Side-chain swaps in a minibinder against an ArsR family transcriptional regulator

The binder covered a surface of an ArsR family transcriptional regulator where helices, short strands and loops formed a hydrophobic patch beside a cluster of basic residues.

Target sequence: MVFRKLKSEAEIAIRHLKVLKAVMEKQPIGIFKLSDLLDMPKHRVRYSLRVLEQSGIIVPTQYGAMIRDEGYDKIEEMKKDVNELKDMIQNIEEILNEL

Starting binder, 88 residues: SHHLSPEEEKKARKRIKKALKKFRKVFKEELKKAGGGLTREEVERIYELSLEDFRWELGNVPNPEAVRKATKRIFKSVLEEVKKERAQ

The predicted pose of the binder on its target:
Amino acid sequence: MVFRKLKSEAEIAIRHLKVLKAVMEKQPIGIFKLSDLLDMPKHRVRYSLRVLEQSGIIVPTQYGAMIRDEGYDKIEEMKKDVNELKDMIQNIEEILNEL
Amino acid sequence: SHHLSPEEEKKARKRIKKALKKFRKVFKEELKKAGGGLTREEVERIYELSLEDFRWELGNVPNPEAVRKATKRIFKSVLEEVKKERAQ
Repeated sequence: MVFRKLKSEAEIAIRHLKVLKAVMEKQPIGIFKLSDLLDMPKHRVRYSLRVLEQSGIIVPTQYGAMIRDEGYDKIEEMKKDVNELKDMIQNIEEILNEL
Repeated sequence: SHHLSPEEEKKARKRIKKALKKFRKVFKEELKKAGGGLTREEVERIYELSLEDFRWELGNVPNPEAVRKATKRIFKSVLEEVKKERAQ
């Protein structure tokens, strides 16, 4: 219960990263092919594409979704952000273990 | 945002034509899956979501007004087709 919202947000982030990974590997790629490839409902892929575009990571092109040039820098930032999240999770675990 | 060569324009037109055929097919399928009894608002929402999906297939096009006009034509045509099929 205390961590329910945190877990839910992590699950959403994983879904966005699965879409991003598919774009990186298969770009240019459109929403219909992404939905089939990931076995993911089109409305979930659409939401992830919105988030990734709003974050400045991907752009629609006449051939499908592609990573922006600036998007590669943003992906590297996310890798660093994950390390900070790992530290926070470690701290949560340490506090729980003291109980 | 720039001139396209004659060859690039031909490729773009062919791609747009193919994508518009897919848009029509997918939009009609989505309306049929939703079934009867949809309000005008619900039909328009399905259309807007289909336009968003279409954007992820075509991105920026050389003639966006022509494409917008074509998708509006498809919207009206598909609605008439679905109405006819339900009346039969």

Every structure and outcome here came from computation, with no assay behind it. At the start, binder Trp56 in helix 2 lay against target Ile31, Leu49, Glu53, Ile58, Val59, Pro60 and Ala65. On the same helix, binder Glu52 paired with target Arg50, and binder Asp53 with target Lys42 and Arg46. Each variant was made from the best design so far and compared with it.

1. The R15L+E57V variant gave a predicted gain in binding over the starting design. Binder Leu15 kept the arginine's contact with target Gln62 but lost Tyr63. Binder Val57 only grazed target Gly30, whereas the glutamate had hydrogen-bonded to the backbone of Ile31 and Phe32. The pose shifted: binder Lys22, Val26 and Glu30 lost their contacts, while binder His3 reached target Asp69 and Tyr72, and binder Leu4 reached target Thr61. The local losses did not explain the gain, which may have reflected this repositioning. Both swaps were carried forward.

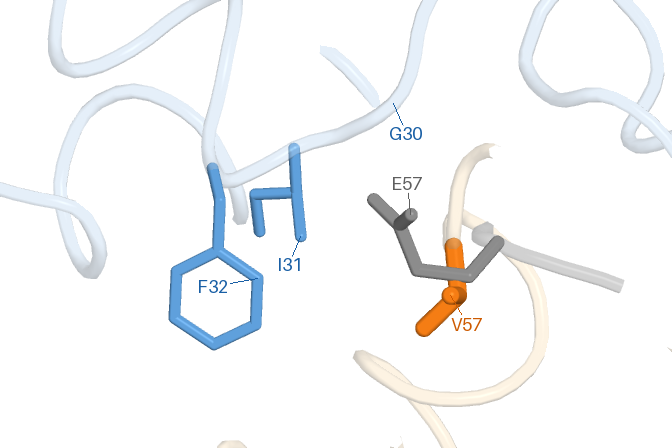
The E57V swap near target Gly30, Ile31 and Phe32, with the old side chain gray, the new one orange and target residues blue. Dashes in these pictures mark polar contacts in a single prediction; a bond that most other predictions lack is treated as absent in the text.

2. With W56M+V57Q, the binder's modelled hold loosened greatly. Binder Trp56 had covered the hydrophobic patch and made a backbone hydrogen bond to target Ile31, while binder Val57 had contributed little contact. The variant could not be placed reliably. A flexible methionine probably could not replace the broad indole ring, although the two swaps were not separated.

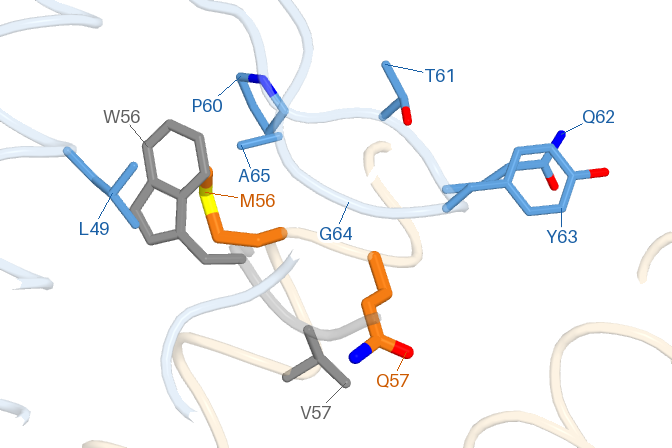
W56M+V57Q with target Leu49 and the segment from Pro60 to Ala65.

3. The computed interaction between the target and the E9L+G59E variant suffered badly. Binder Leu9 still touched target Val59 but lost the glutamate's salt bridge to Arg68. Binder Glu59 paired with target Lys33, where glycine had only brushed Gln62 and Tyr63, and binder Leu4 lost target Thr61 and Asp69. The new ion pair apparently could not offset these losses, or perhaps the reduced flexibility of the loop.

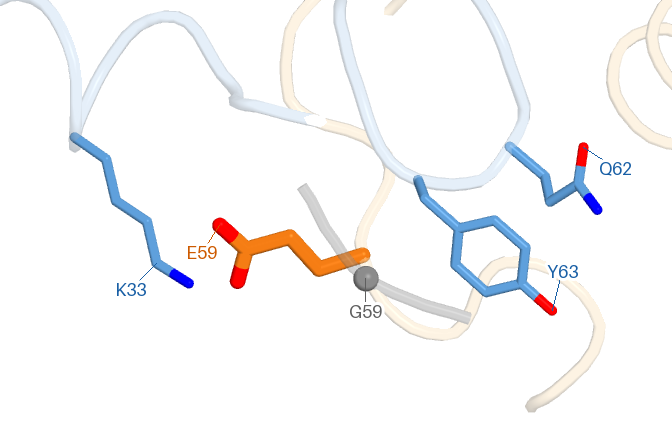
G59E with target Lys33, Gln62 and Tyr63.

4. For E9A+V57T, the predicted verdict was a large loss. Alanine removed the binder side chain that had met target Val59 and Arg68, and threonine added a hydroxyl where binder Val57 had skimmed target Gly30. No dependable pose emerged. Both variants lacking binder Glu9 had fared poorly, suggesting that its salt bridge mattered in this pose.

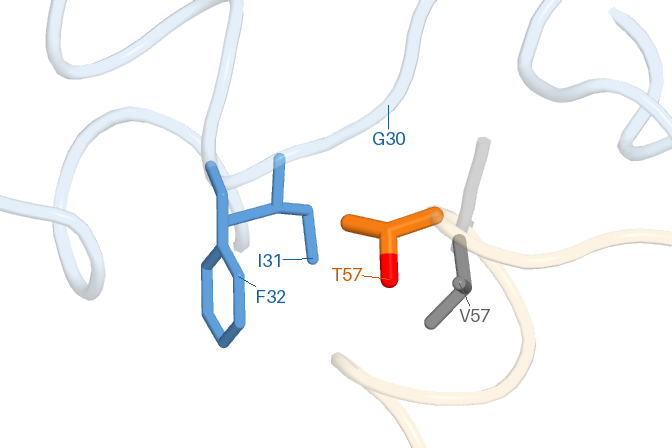
V57T beside target Gly30, Ile31 and Phe32.

5. The binder carrying V61M+E81S fell far short of the best design so far in predicted binding. Binder Val61 had rested against target Gln62, and binder Glu81, in helix 3, had bridged target Lys42 and Arg46. The new arrangement was uncertain, but a short, neutral serine could not supply those ion pairs, a plausible part of the loss.

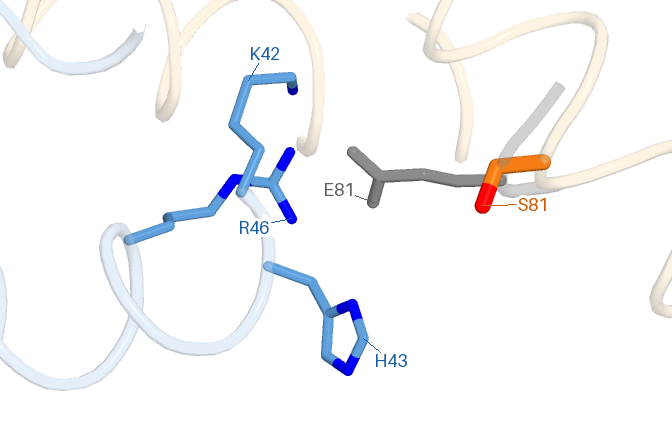
E81S with target Lys42, His43 and Arg46, the variant laid onto the earlier design's pose.

6. Modelled binding of the L58Y+R73K variant showed a large loss. Binder residue 58 exchanged faint contacts with target Tyr63 and Gly64 for a faint one with Thr61, and binder Lys73 did not maintain the arginine's packing against target Phe32. In the shifted pose, binder Asp53 gained target Ile31, but binder His3 and Leu4 lost packing contacts. The bulkier loop residue may have encouraged the shift.

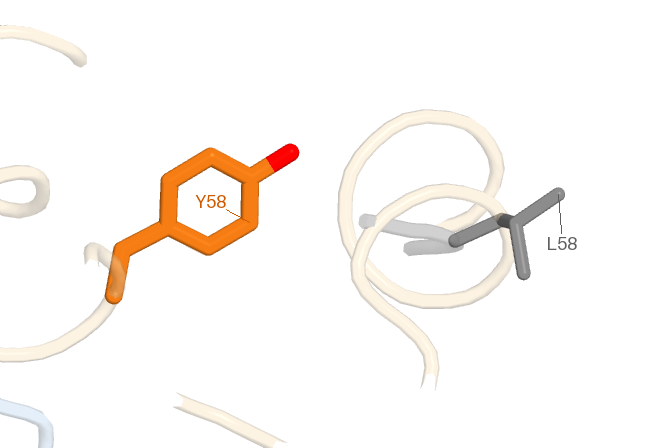
L58Y with the old binder laid onto the new pose and no target residue close enough to be drawn.

7. With L15R+E81K, the predicted hold on the target weakened sharply. Binder Leu15 had touched target Gln62, and binder Glu81 had paired with target Lys42 and Arg46. No trustworthy pose was obtained. A lysine facing those two positive side chains would be expected to repel them, making charge reversal the likelier cause.

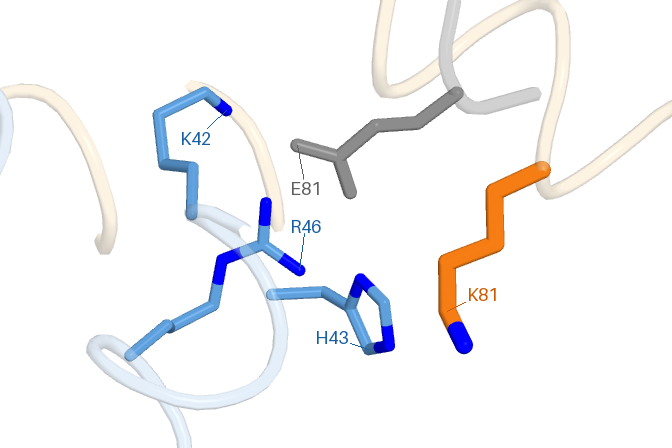
E81K with target Lys42, His43 and Arg46.

8. The modelled interaction of the N60Q+R73I variant with the target suffered greatly. Binder Gln60 added glancing contacts with target Gly30 and Lys33 to the one with Gln62, and binder Ile73 still met target Phe32. Binder Ile16 gained target Gln62, but binder His3 and Leu4 lost their packing. Those distant losses may have mattered, since contacts at the swapped positions offered little explanation.

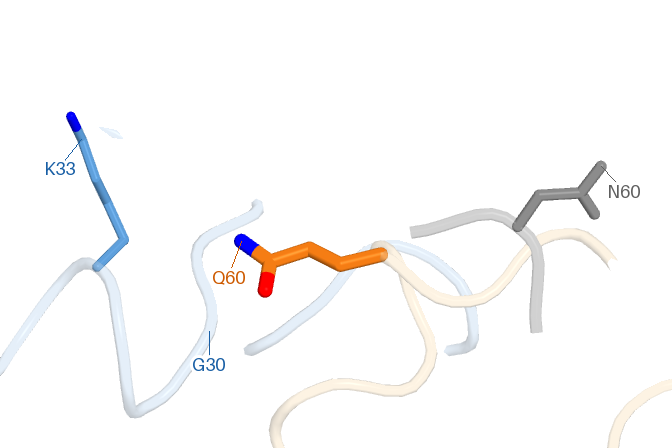
N60Q near target Gly30 and Lys33, the old binder laid onto the new pose.

9. The computed verdict on W56Y+R73A was a large loss. Tyrosine offered the hydrophobic patch a smaller, more polar ring than binder Trp56, and alanine removed the long binder side chain that had lain against target Phe32. The complex had no well-defined pose, and reduced packing at either site could have been responsible.

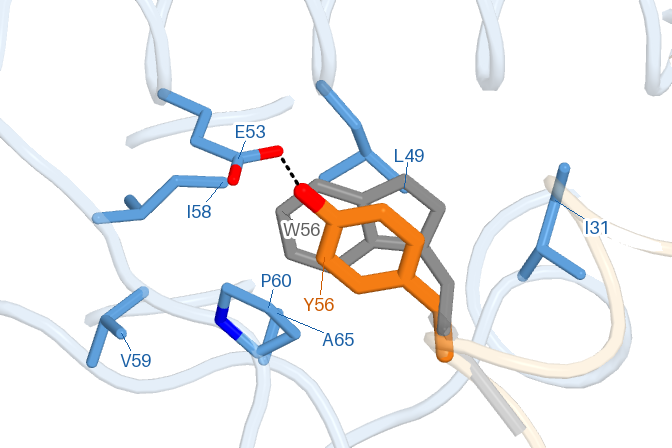
W56Y with the target patch, including Ile31, Leu49, Val59 and Pro60.

10. The binder carrying V57E+V67A outperformed the best design so far in predicted binding. Where valine had only grazed target Gly30, the restored binder Glu57 lay against Gly30, Ile31 and Phe32 and hydrogen-bonded to the backbone of the latter two. A carboxylate suits exposed backbone amides, which may explain the gain, although an indirect effect of binder Ala67, without steady target contact, remained possible. Binder His2 gained target Met66 and binder Asp53 gained target Ile31, while binder Trp56 lost its backbone hydrogen bond. Both swaps were carried forward.

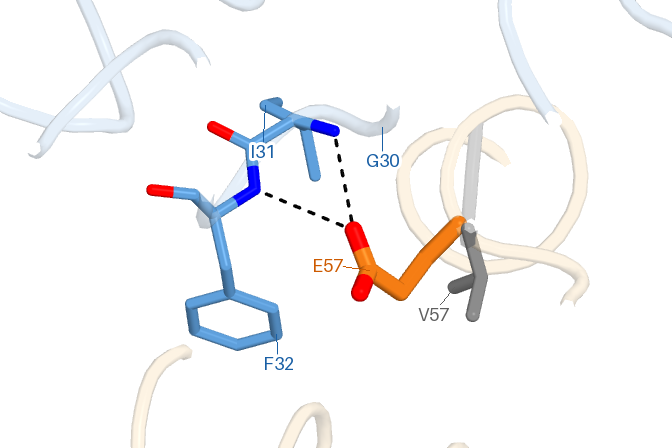
V57E beside target Gly30, Ile31 and Phe32.

11. For the L49E+R55Y variant, the result was a large loss in computed binding. Binder Leu49 had leaned on target Arg46, while binder Arg55 had paired with target Glu53 and touched Pro60. No reliable pose remained. Tyrosine could not preserve that salt bridge, and any attraction between the new glutamate and target Arg46 was apparently insufficient.

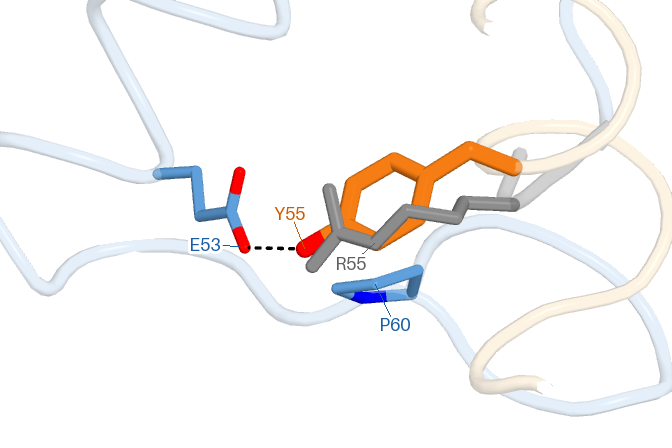
R55Y with target Glu53 and Pro60.

12. With I16V+R73K, the modelled hold was essentially unchanged. Binder Val16 brushed target Gln62 as isoleucine had, and binder Lys73 retained the packing against target Phe32. These conservative swaps were not carried forward. Their tolerance pointed toward L58Y as the trouble in variant 6, though the parent designs differed.

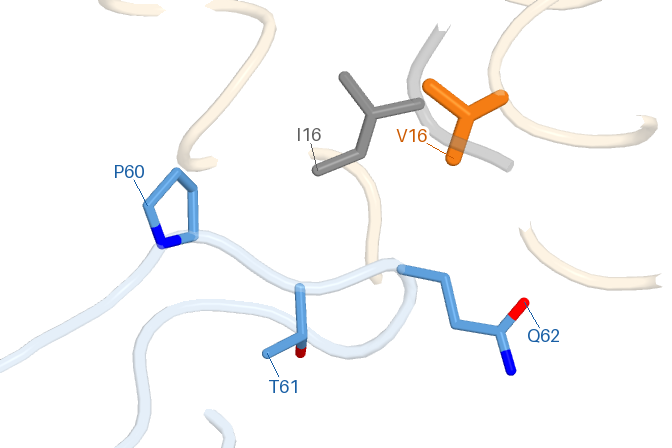
I16V near target Pro60, Thr61 and Gln62.

13. The predicted interaction between the target and the L49V+R55L variant suffered. Binder Val49 still reached target Arg46, but binder Leu55 lost the salt bridge to target Glu53 and only skimmed Pro60 and Thr61. Binder His2 also lost target Met66. Together with variant 11, this suggested a preference for a long, positive side chain at binder position 55.

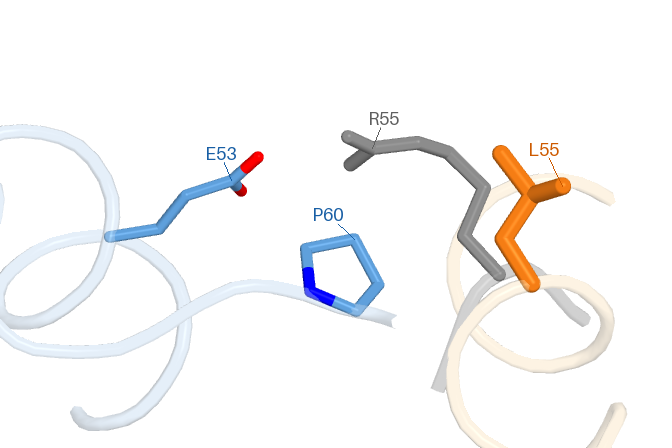
R55L with target Glu53 and Pro60.

14. For V61L+E81L, the computed verdict was a loss. Binder residue 61 had no steady target contact before or after. Binder Leu81 made only marginal contact with target His43 and Arg46, replacing salt bridges to Lys42 and Arg46. Binder His2 lost target Met66, and binder Trp56 lost target Ile31. As in variants 5 and 7, removing the negative charge was a likely cost.

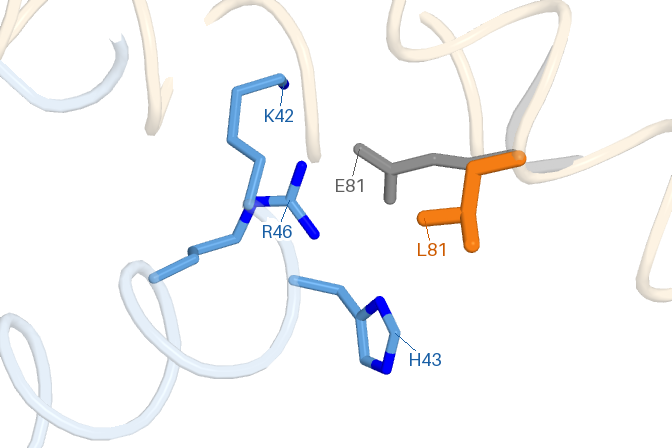
E81L with target Lys42, His43 and Arg46.

15. The binder carrying L58F+V61F underperformed the best design so far in modelled binding. Binder Leu58 had packed against target Gln62, whereas phenylalanine merely brushed Thr61 and Gln62, and binder Phe61 found no steady partner. The pose moved, giving binder Gly59 a backbone hydrogen bond to target Thr61, while binder His2 lost target Met66. As in variant 6, aromatic bulk seemed to suit this loop poorly.

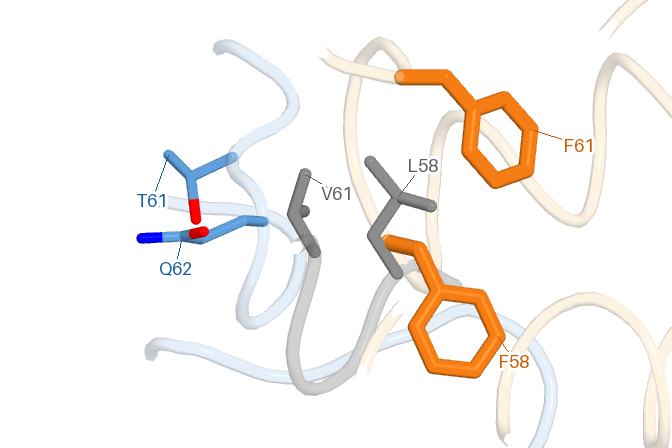
L58F+V61F near target Thr61 and Gln62.

16. Predicted binding of the L15R+V61T variant showed a gain over the best design so far. The restored binder Arg15 hydrogen-bonded to target Gln62, which leucine had scarcely reached. Binder Thr61, like the valine, had no steady target contact, and binder His2 lost target Met66. The new hydrogen bond, an indirect effect of threonine on the loop, or both could have helped. Both swaps were carried forward.

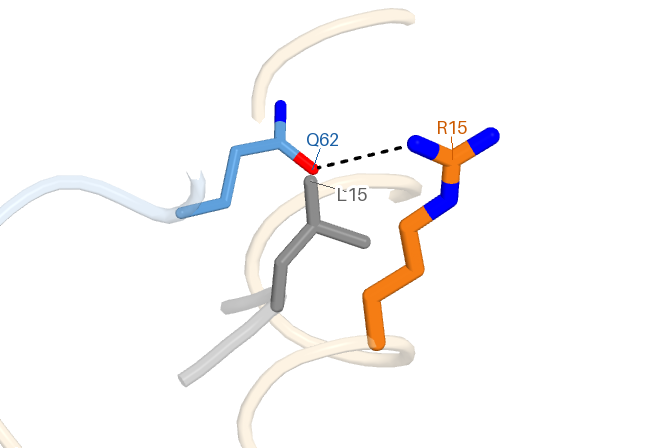
L15R with target Gln62.

17. With W56Y+R73I, the computed hold loosened greatly. Binder Trp56 had again covered the hydrophobic patch, and binder Arg73 had rested on target Phe32. The variant had no credible placement. Isoleucine had preserved the Phe32 contact in variant 8, making the tryptophan the stronger suspect, although that variant had also fared poorly.

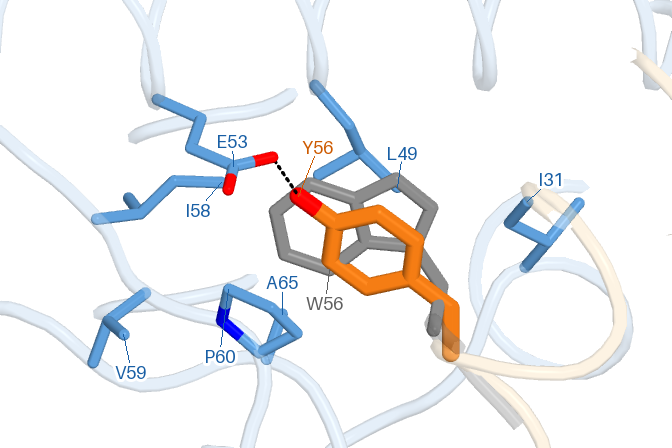
W56Y with target Ile31, Leu49, Glu53, Ile58, Val59, Pro60 and Ala65.

The best design overall was variant 16: SHHLSPEEEKKARKRIKKALKKFRKVFKEELKKAGGGLTREEVERIYELSLEDFRWELGNTPNPEAARKATKRIFKSVLEEVKKERAQ

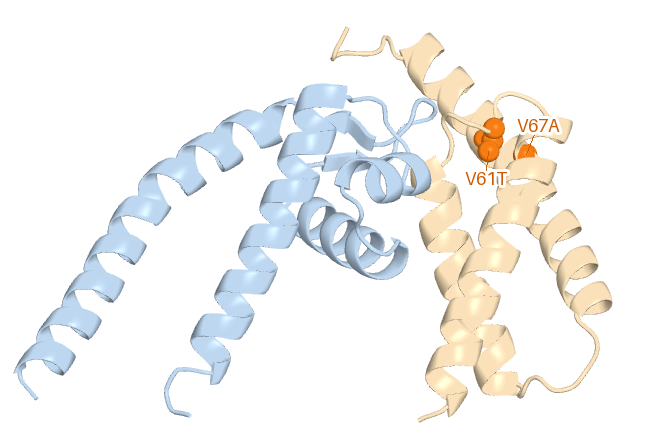
The whole final complex, with the target pale blue, the binder pale orange and side chains that differ from the start as orange spheres.

This design had a confidently modelled interface and was predicted to bind far better than the start. Because binder positions 15 and 57 had reverted, it differed only by V61T+V67A. Neither residue held a steady target contact, so direct contacts did not explain the improvement. An effect on the loop or on the seating of helix 3, which now engaged the target, was possible.

The predictions favored an interface centered on binder Trp56, with its large ring over the hydrophobic patch. They favored acidic binder residues at 52, 53 and 81 facing target Lys42, Arg46 and Arg50, and binder Glu57 at the backbone of target Ile31. Around these, binder Leu49 met target Arg46, binder Arg55 lay by target Pro60, and binder Arg15 and Leu58 met target Gln62. Arginine or lysine served at binder position 73 against target Phe32, which binder Ile74 and Ser77 also covered. The predictions disfavored variants that shrank binder Trp56, removed the charge of binder Glu9, Arg55 or Glu81, or enlarged binder loop residues 58 to 61. Since every swap was tested with a partner, these preferences remained inferences.